# Mutating a two-helix minibinder against a cyclic nucleotide-binding domain

The starting design was a 66-residue, two-helix minibinder lying against a mostly helical face of its target, a cyclic nucleotide-binding domain-containing protein from Alphaproteobacteria.

Target sequence: MELAKVATATTQFLPFLDPAEESALLAAAPVKSFARDQVVFEQNVSLRAIFLVDDGSVRVERQDRGAMIPIAVLGAGEFFGEMSFVDGTPTSARVIADEPTRLRVIDTATVDSLTKADPGFAARLYRSIAAILAERLRLTSMRAYGDQSWG

Starting design: KLSDEDLAKLYKAAIKLISKNPKELIEFLNSSSSKSSEEISKFIKEKNEEVEKLFKEMDELIEKSQ

Modelled complex:
Amino acid sequence: MELAKVATATTQFLPFLDPAEESALLAAAPVKSFARDQVVFEQNVSLRAIFLVDDGSVRVERQDRGAMIPIAVLGAGEFFGEMSFVDGTPTSARVIADEPTRLRVIDTATVDSLTKADPGFAARLYRSIAAILAERLRLTSMRAYGDQSWG
Amino acid sequence: KLSDEDLAKLYKAAIKLISKNPKELIEFLNSSSSKSSEEISKFIKEKNEEVEKLFKEMDELIEKSQ
Repeated sequence: MELAKVATATTQFLPFLDPAEESALLAAAPVKSFARDQVVFEQNVSLRAIFLVDDGSVRVERQDRGAMIPIAVLGAGEFFGEMSFVDGTPTSARVIADEPTRLRVIDTATVDSLTKADPGFAARLYRSIAAILAERLRLTSMRAYGDQSWG
Repeated sequence: KLSDEDLAKLYKAAIKLISKNPKELIEFLNSSSSKSSEEISKFIKEKNEEVEKLFKEMDELIEKSQ
């Protein structure tokens, strides 16, 4: 499987990591599989991981006063969970597999280990995530609202 | 001047700011009145400008620290 397929479907996958760093991150991140409609995580839970969609898709939903509000659908190469990962706040939405889906799980221990080996790793990872989120926001202006990454 | 640790903190803060935009957009759309496509575009444009300004300020800080 090509690294581009594993990481993202776009040329903007983690743009500030070099290919060796990207490979090391993906090799260190365990893969978890989910069946259609299986909950990846619930809203308002404590969670410190970034999830990368390796294959399949997930839907992001927010429960608000008895109504389920659809937020986004995320496919291969996209990620979620970044907000809770960086600041430790509870998850803001639930995430559910929309089809059979494989996710790579990047937890704090993985990032810490790679940063110990190369002190600049975390900064380059976080810069990459920030850049992708900014680009997604820019594209959203062309579609009214939509597929913002959720954590 | 900026350590790798300080850079990581800086970009984590940028992630936090950018990640608020989906929530703020939903709150904007859920207000008591319908929003036109022009109003939605203006809201998103303002958020994009905030993000662009953030990256400019971060780049200037990093450059000055060399």

Binder helix 1 made most of the contacts, running A8, Y11, I15 and I18 along the target helix from A122 to A134. Helix 2 added I44, N48, V51 and F55, between target A130 and S141.

All structures and outcomes here are computed predictions, and real binding may differ. Each mutant was made from the working design, the best so far, and replaced it only if the modelled interface improved.

## V to M at position 51

Binder V51, on helix 2, rested against target A134. With methionine, the modelled interface deteriorated. No reliable pose emerged, perhaps because the longer side chain lacked room so close to the target helix.

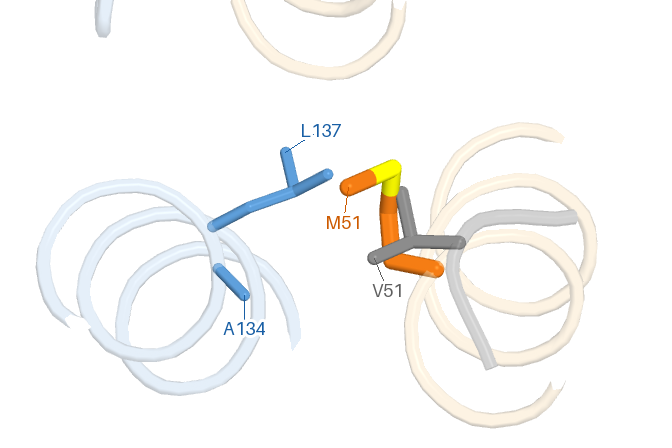
V to M at position 51, with the old side chain gray, the new one orange, and target A134 and L137 blue. Here and below, any dashes link polar atoms that lie close in one sampled model; the text goes by what most predictions agree on, which may be fewer bonds.

## K to F at position 12, I to V at position 44

On helix 1, K12 lay against target V86 and Y126, while I44 on helix 2 met target S141. The modelled interface deteriorated sharply, leaving the binder's placement uncertain. Either a rigid ring at 12 or reduced packing at 44 could have been responsible.

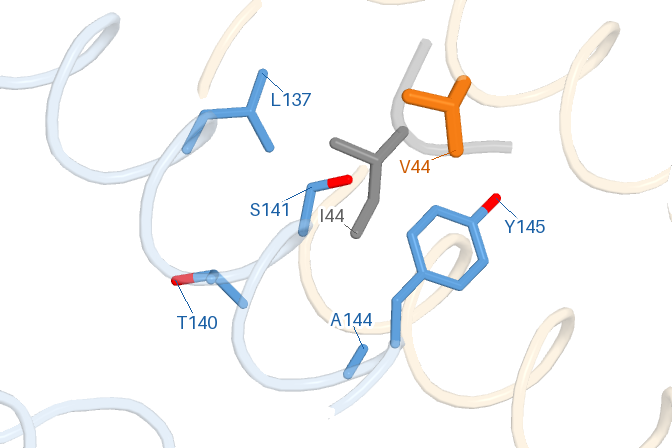
I to V at position 44, with target T140, S141 and Y145.

## D to W at position 4, I to M at position 15

Binder D4 touched target P119 and G120, and I15 nestled among target E82, V86, Y126, I129 and A130. Together these mutations made the modelled interface deteriorate. Without a dependable pose, neither the bulky tryptophan nor the flexible methionine could be singled out.

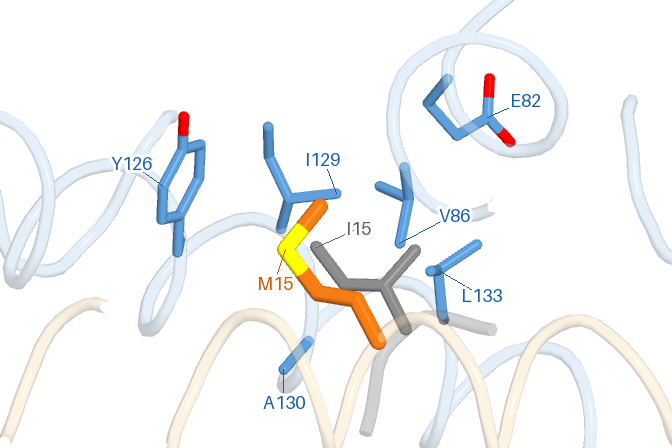
I to M at position 15, with target V86, Y126 and I129.

## I to A at position 40, S to N at position 41, K to H at position 47

On helix 2, I40 had no consistent target contact, while S41 and K47 grazed target S141 and L137, respectively. The modelled interface deteriorated, and the pose became unreliable. Such faint contacts did not explain the loss.

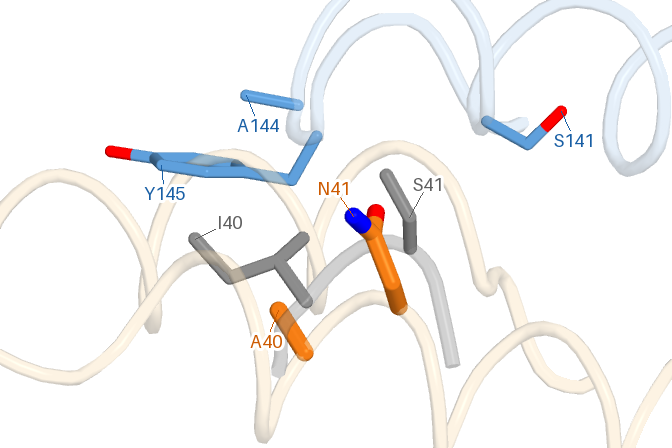
S to N at position 41 and I to A at position 40, laid onto the earlier pose beside target S141, A144 and Y145.

## I to T at position 18, E to I at position 27, I to P at position 44

Binder I18 covered target A130, L133 and A134, E27 had no regular partner, and I44 met target S141. A large deterioration of the modelled interface followed, with no trustworthy pose. Proline may have disrupted helix 2, and threonine may have been too polar for its patch.

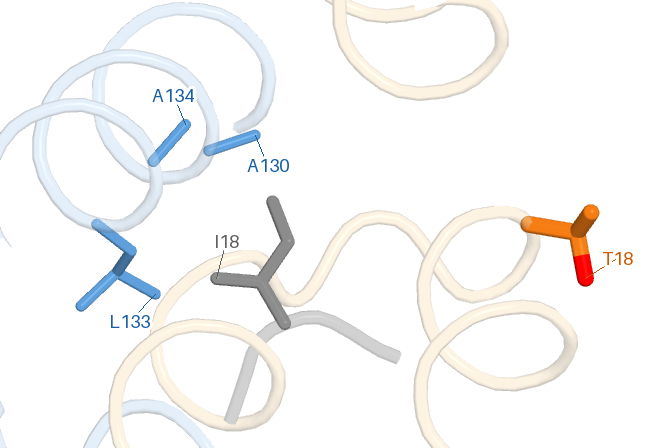
I to T at position 18, laid onto the earlier pose beside target A130, L133 and A134.

## S to K at position 37

Binder S37, on helix 2, made no lasting contact with the target. Lysine improved the modelled interface and joined the working design. It only brushed target G146 and D147, so attraction to the acidic D147 was at most a tentative explanation.

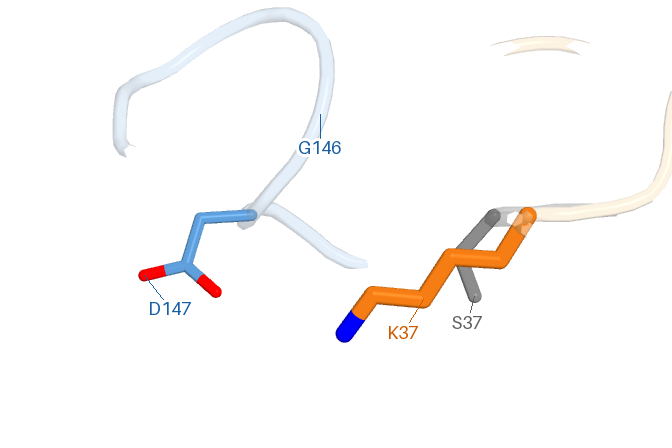
S to K at position 37, with target G146 and D147.

## N to Y at position 30

Binder N30, late in helix 1, had no stable target partner. The modelled interface deteriorated with tyrosine there. The ring reached target I69, a gain in contact that did not account for the result.

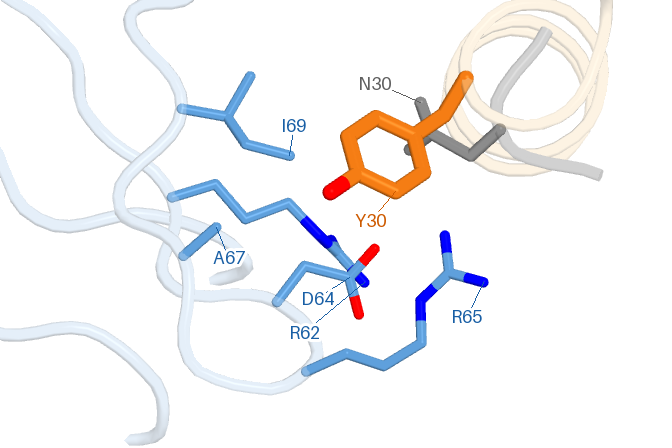
N to Y at position 30, with target R62, D64 and I69.

## L to H at position 7, K to F at position 12, E to L at position 52

Binder L7 skimmed target A123, K12 leaned on target V86 and Y126, and E52 had no regular contact. This mutant's modelled interface deteriorated badly, and its pose was unresolved. A second large loss involving F12 cast suspicion on that ring, though it was never tested alone.

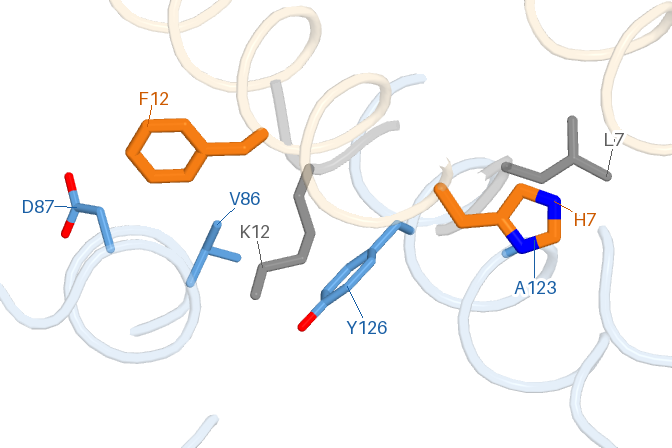
K to F at position 12 and L to H at position 7, with target V86, A123 and Y126.

## K to L at position 16, N to G at position 21

In the working design, K16 touched target D87 and N21 touched target L137. Replacing both made the modelled interface deteriorate. L16 reached target V86 and D87, but G21 held no contact, and binder N48 also lost target L137. Uncovering that leucine, removing a positive charge beside D87, or loosening the helix with glycine could each have contributed.

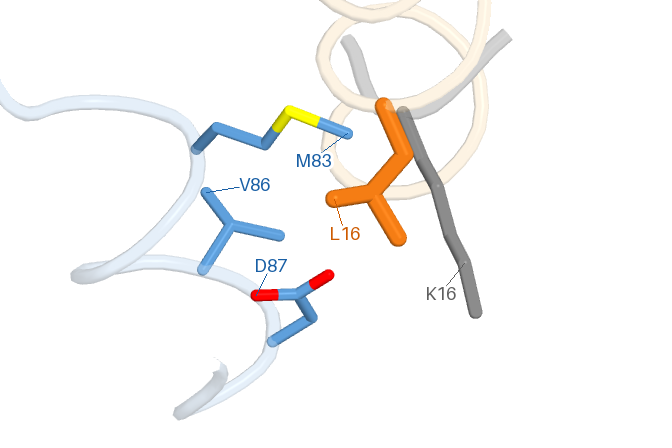
K to L at position 16, with target M83, V86 and D87.

## D to F at position 4, K to I at position 12, F to Y at position 55

Binder D4 sat by target P119 and G120, K12 by target V86 and Y126, and F55 over target A130 and A134. The modelled interface deteriorated severely, and no clear pose remained. A hydroxyl forced against the alanines was one possible cause, inseparable from the other two mutations.

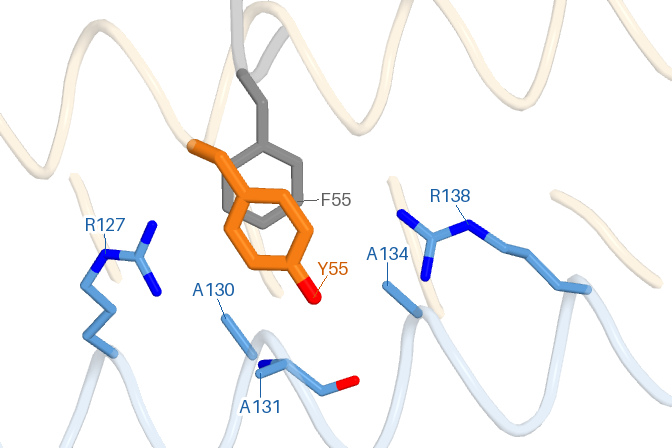
F to Y at position 55, with target A130, A131 and A134.

## Y to W at position 11, I to V at position 15, K to M at position 23

Binder Y11 lay against target Y126 and R127, hydrogen-bonding to the latter. I15 occupied the site around target V86 and I129, and K23 had no consistent partner. The modelled interface improved, and all three mutations were carried forward.

W11 lost the hydrogen bond but added target A130, V15 kept isoleucine's partners, and M23 met target R62, while binder I18 slipped off target A134. Broader aromatic packing or an easier fit at 15 may have helped, but no mutation was isolated.

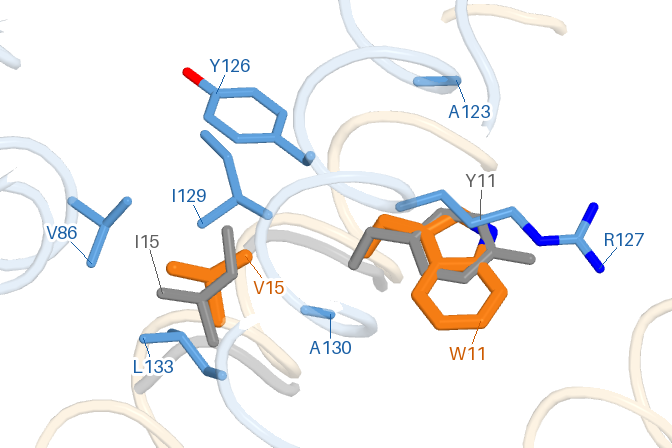
I to V at position 15 and Y to W at position 11, with target V86, Y126, R127 and A130.

## I to E at position 18

Binder I18 now rested on target A130 and L133. With glutamate, the modelled interface deteriorated steeply and no credible pose was found. Burying a charge against these nonpolar residues probably cost hydration with nothing to compensate.

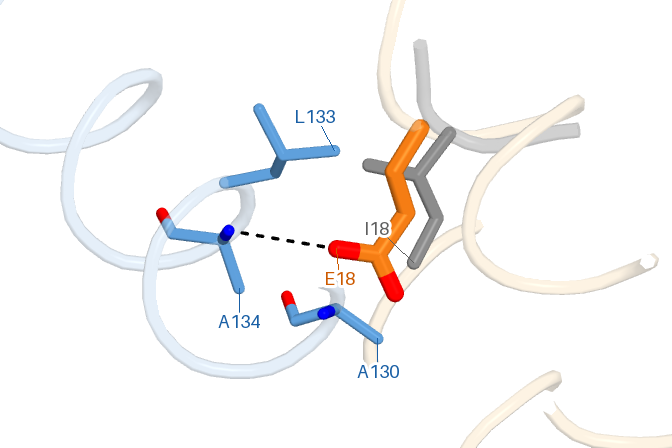
I to E at position 18, with target A130, L133 and A134.

## I to W at position 18, K to N at position 37

Binder I18 contacted target A130 and L133, while K37 now grazed target W150. The modelled interface deteriorated greatly, leaving the pose in doubt. Tryptophan may have been too large for position 18, although losing K37 could also have mattered.

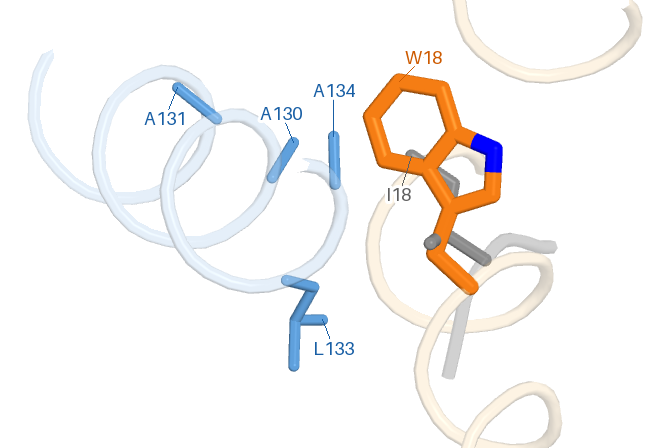
I to W at position 18, with target A130, L133 and A134.

## V to I at position 15, S to K at position 41

Binder V15 touched target E82, V86, Y126, I129 and A130, whereas S41 had no persistent contact. Here the modelled interface deteriorated by a wide margin. I15 kept the same partners, K41 met target Y145, binder A8 gained target Y126, and binder S19 hydrogen-bonded to target E82. These gains left the loss unexplained.

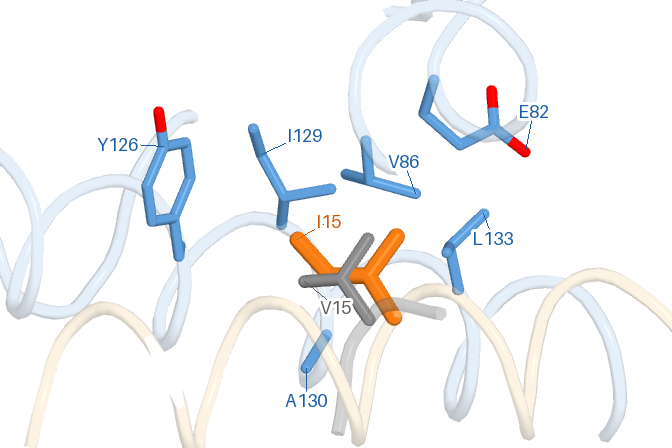
V to I at position 15, with target E82, V86 and Y126.

## V to L at position 15, K to T at position 37, S to L at position 41

Binder V15 sat in that same site, K37 lightly touched target W150, and S41 lacked a partner. The modelled interface deteriorated. L15 lost target E82, T37 brushed target Q148, and L41 lay on target A144 and Y145. As in the previous mutant, positions 15 and 41 both grew, suggesting that at least one preferred a small residue.

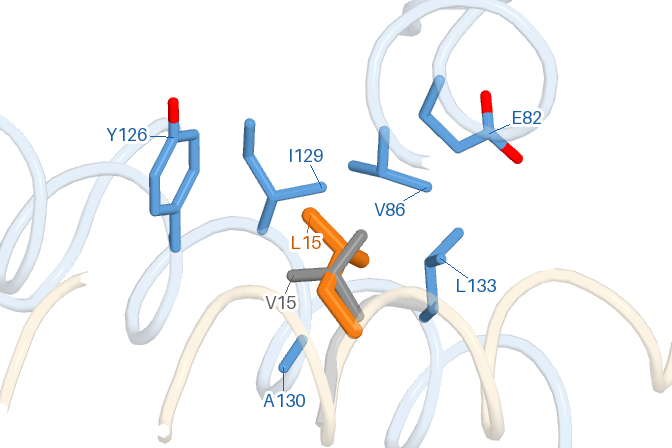
V to L at position 15, with target E82, V86 and I129.

## P to L at position 22, N to Y at position 30

By this stage, binder P22 had no steady partner and N30 hydrogen-bonded to target D64. The modelled interface improved greatly, and both mutations were kept.

L22 settled against target R136 and L137, and Y30 against target I69 and P70. Binder I18 regained target A134, S19 hydrogen-bonded to target E82, and L25 reached target L137. Binder N21, M23 and V51 lost target L137, R62 and A134, respectively.

Replacing proline may have regularized helix 1 while adding nonpolar surface. Y30 alone had hurt an earlier design, which pointed toward L22 or the combination, but L22 was never tested separately.

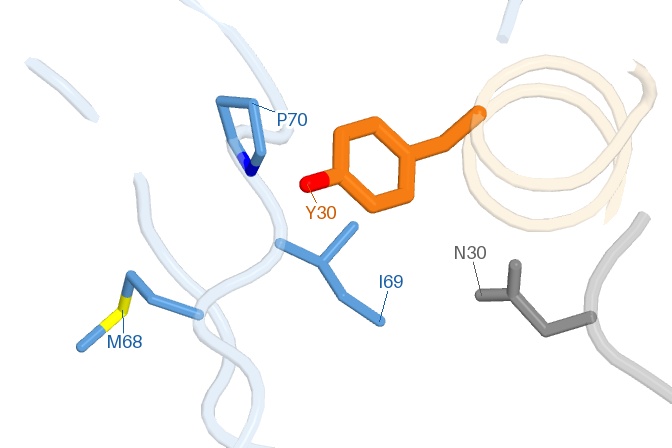
N to Y at position 30, with the old binder laid onto the new pose beside target M68, I69 and P70.

## The final design and what the target wants

That last mutant was the best overall, with a confidently modelled interface greatly improved over the start. It carried the new residues W11, V15, L22, M23, Y30 and K37.

Final design: KLSDEDLAKLWKAAVKLISKNLMELIEFLYSSSSKSKEEISKFIKEKNEEVEKLFKEMDELIEKSQ

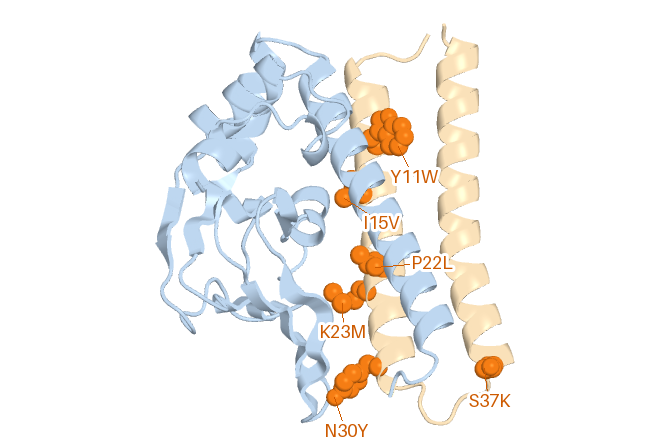
The final complex, with the target pale blue, the binder pale orange, and side chains that differ from the start as orange spheres.

The predictions favored a nonpolar stripe along binder helix 1: an aromatic at 11 against target Y126 and R127, a compact branched residue at 15 near target V86 and I129, and isoleucine at 18 over target A130, L133 and A134. Leucine at 22, introduced with tyrosine at 30, extended that stripe past target L137 to the strand bearing I69.

On helix 2, nonpolar I44, V51 and F55 backed up the stripe, and lysine was favored at 37. Polar contacts completed the final model, with hydrogen bonds from binder S19 and N48 to target E82 and S141, respectively, and a salt bridge from binder E27 to target R62.

The predictions argued most clearly against a negative charge at binder position 18, and also against methionine at 51. Combined mutations gave weaker warnings against proline within the helices, tryptophan at 18, larger residues at 15 and 41, and hydrophobic replacements for K12, even though that lysine ended up near the like-charged target R48.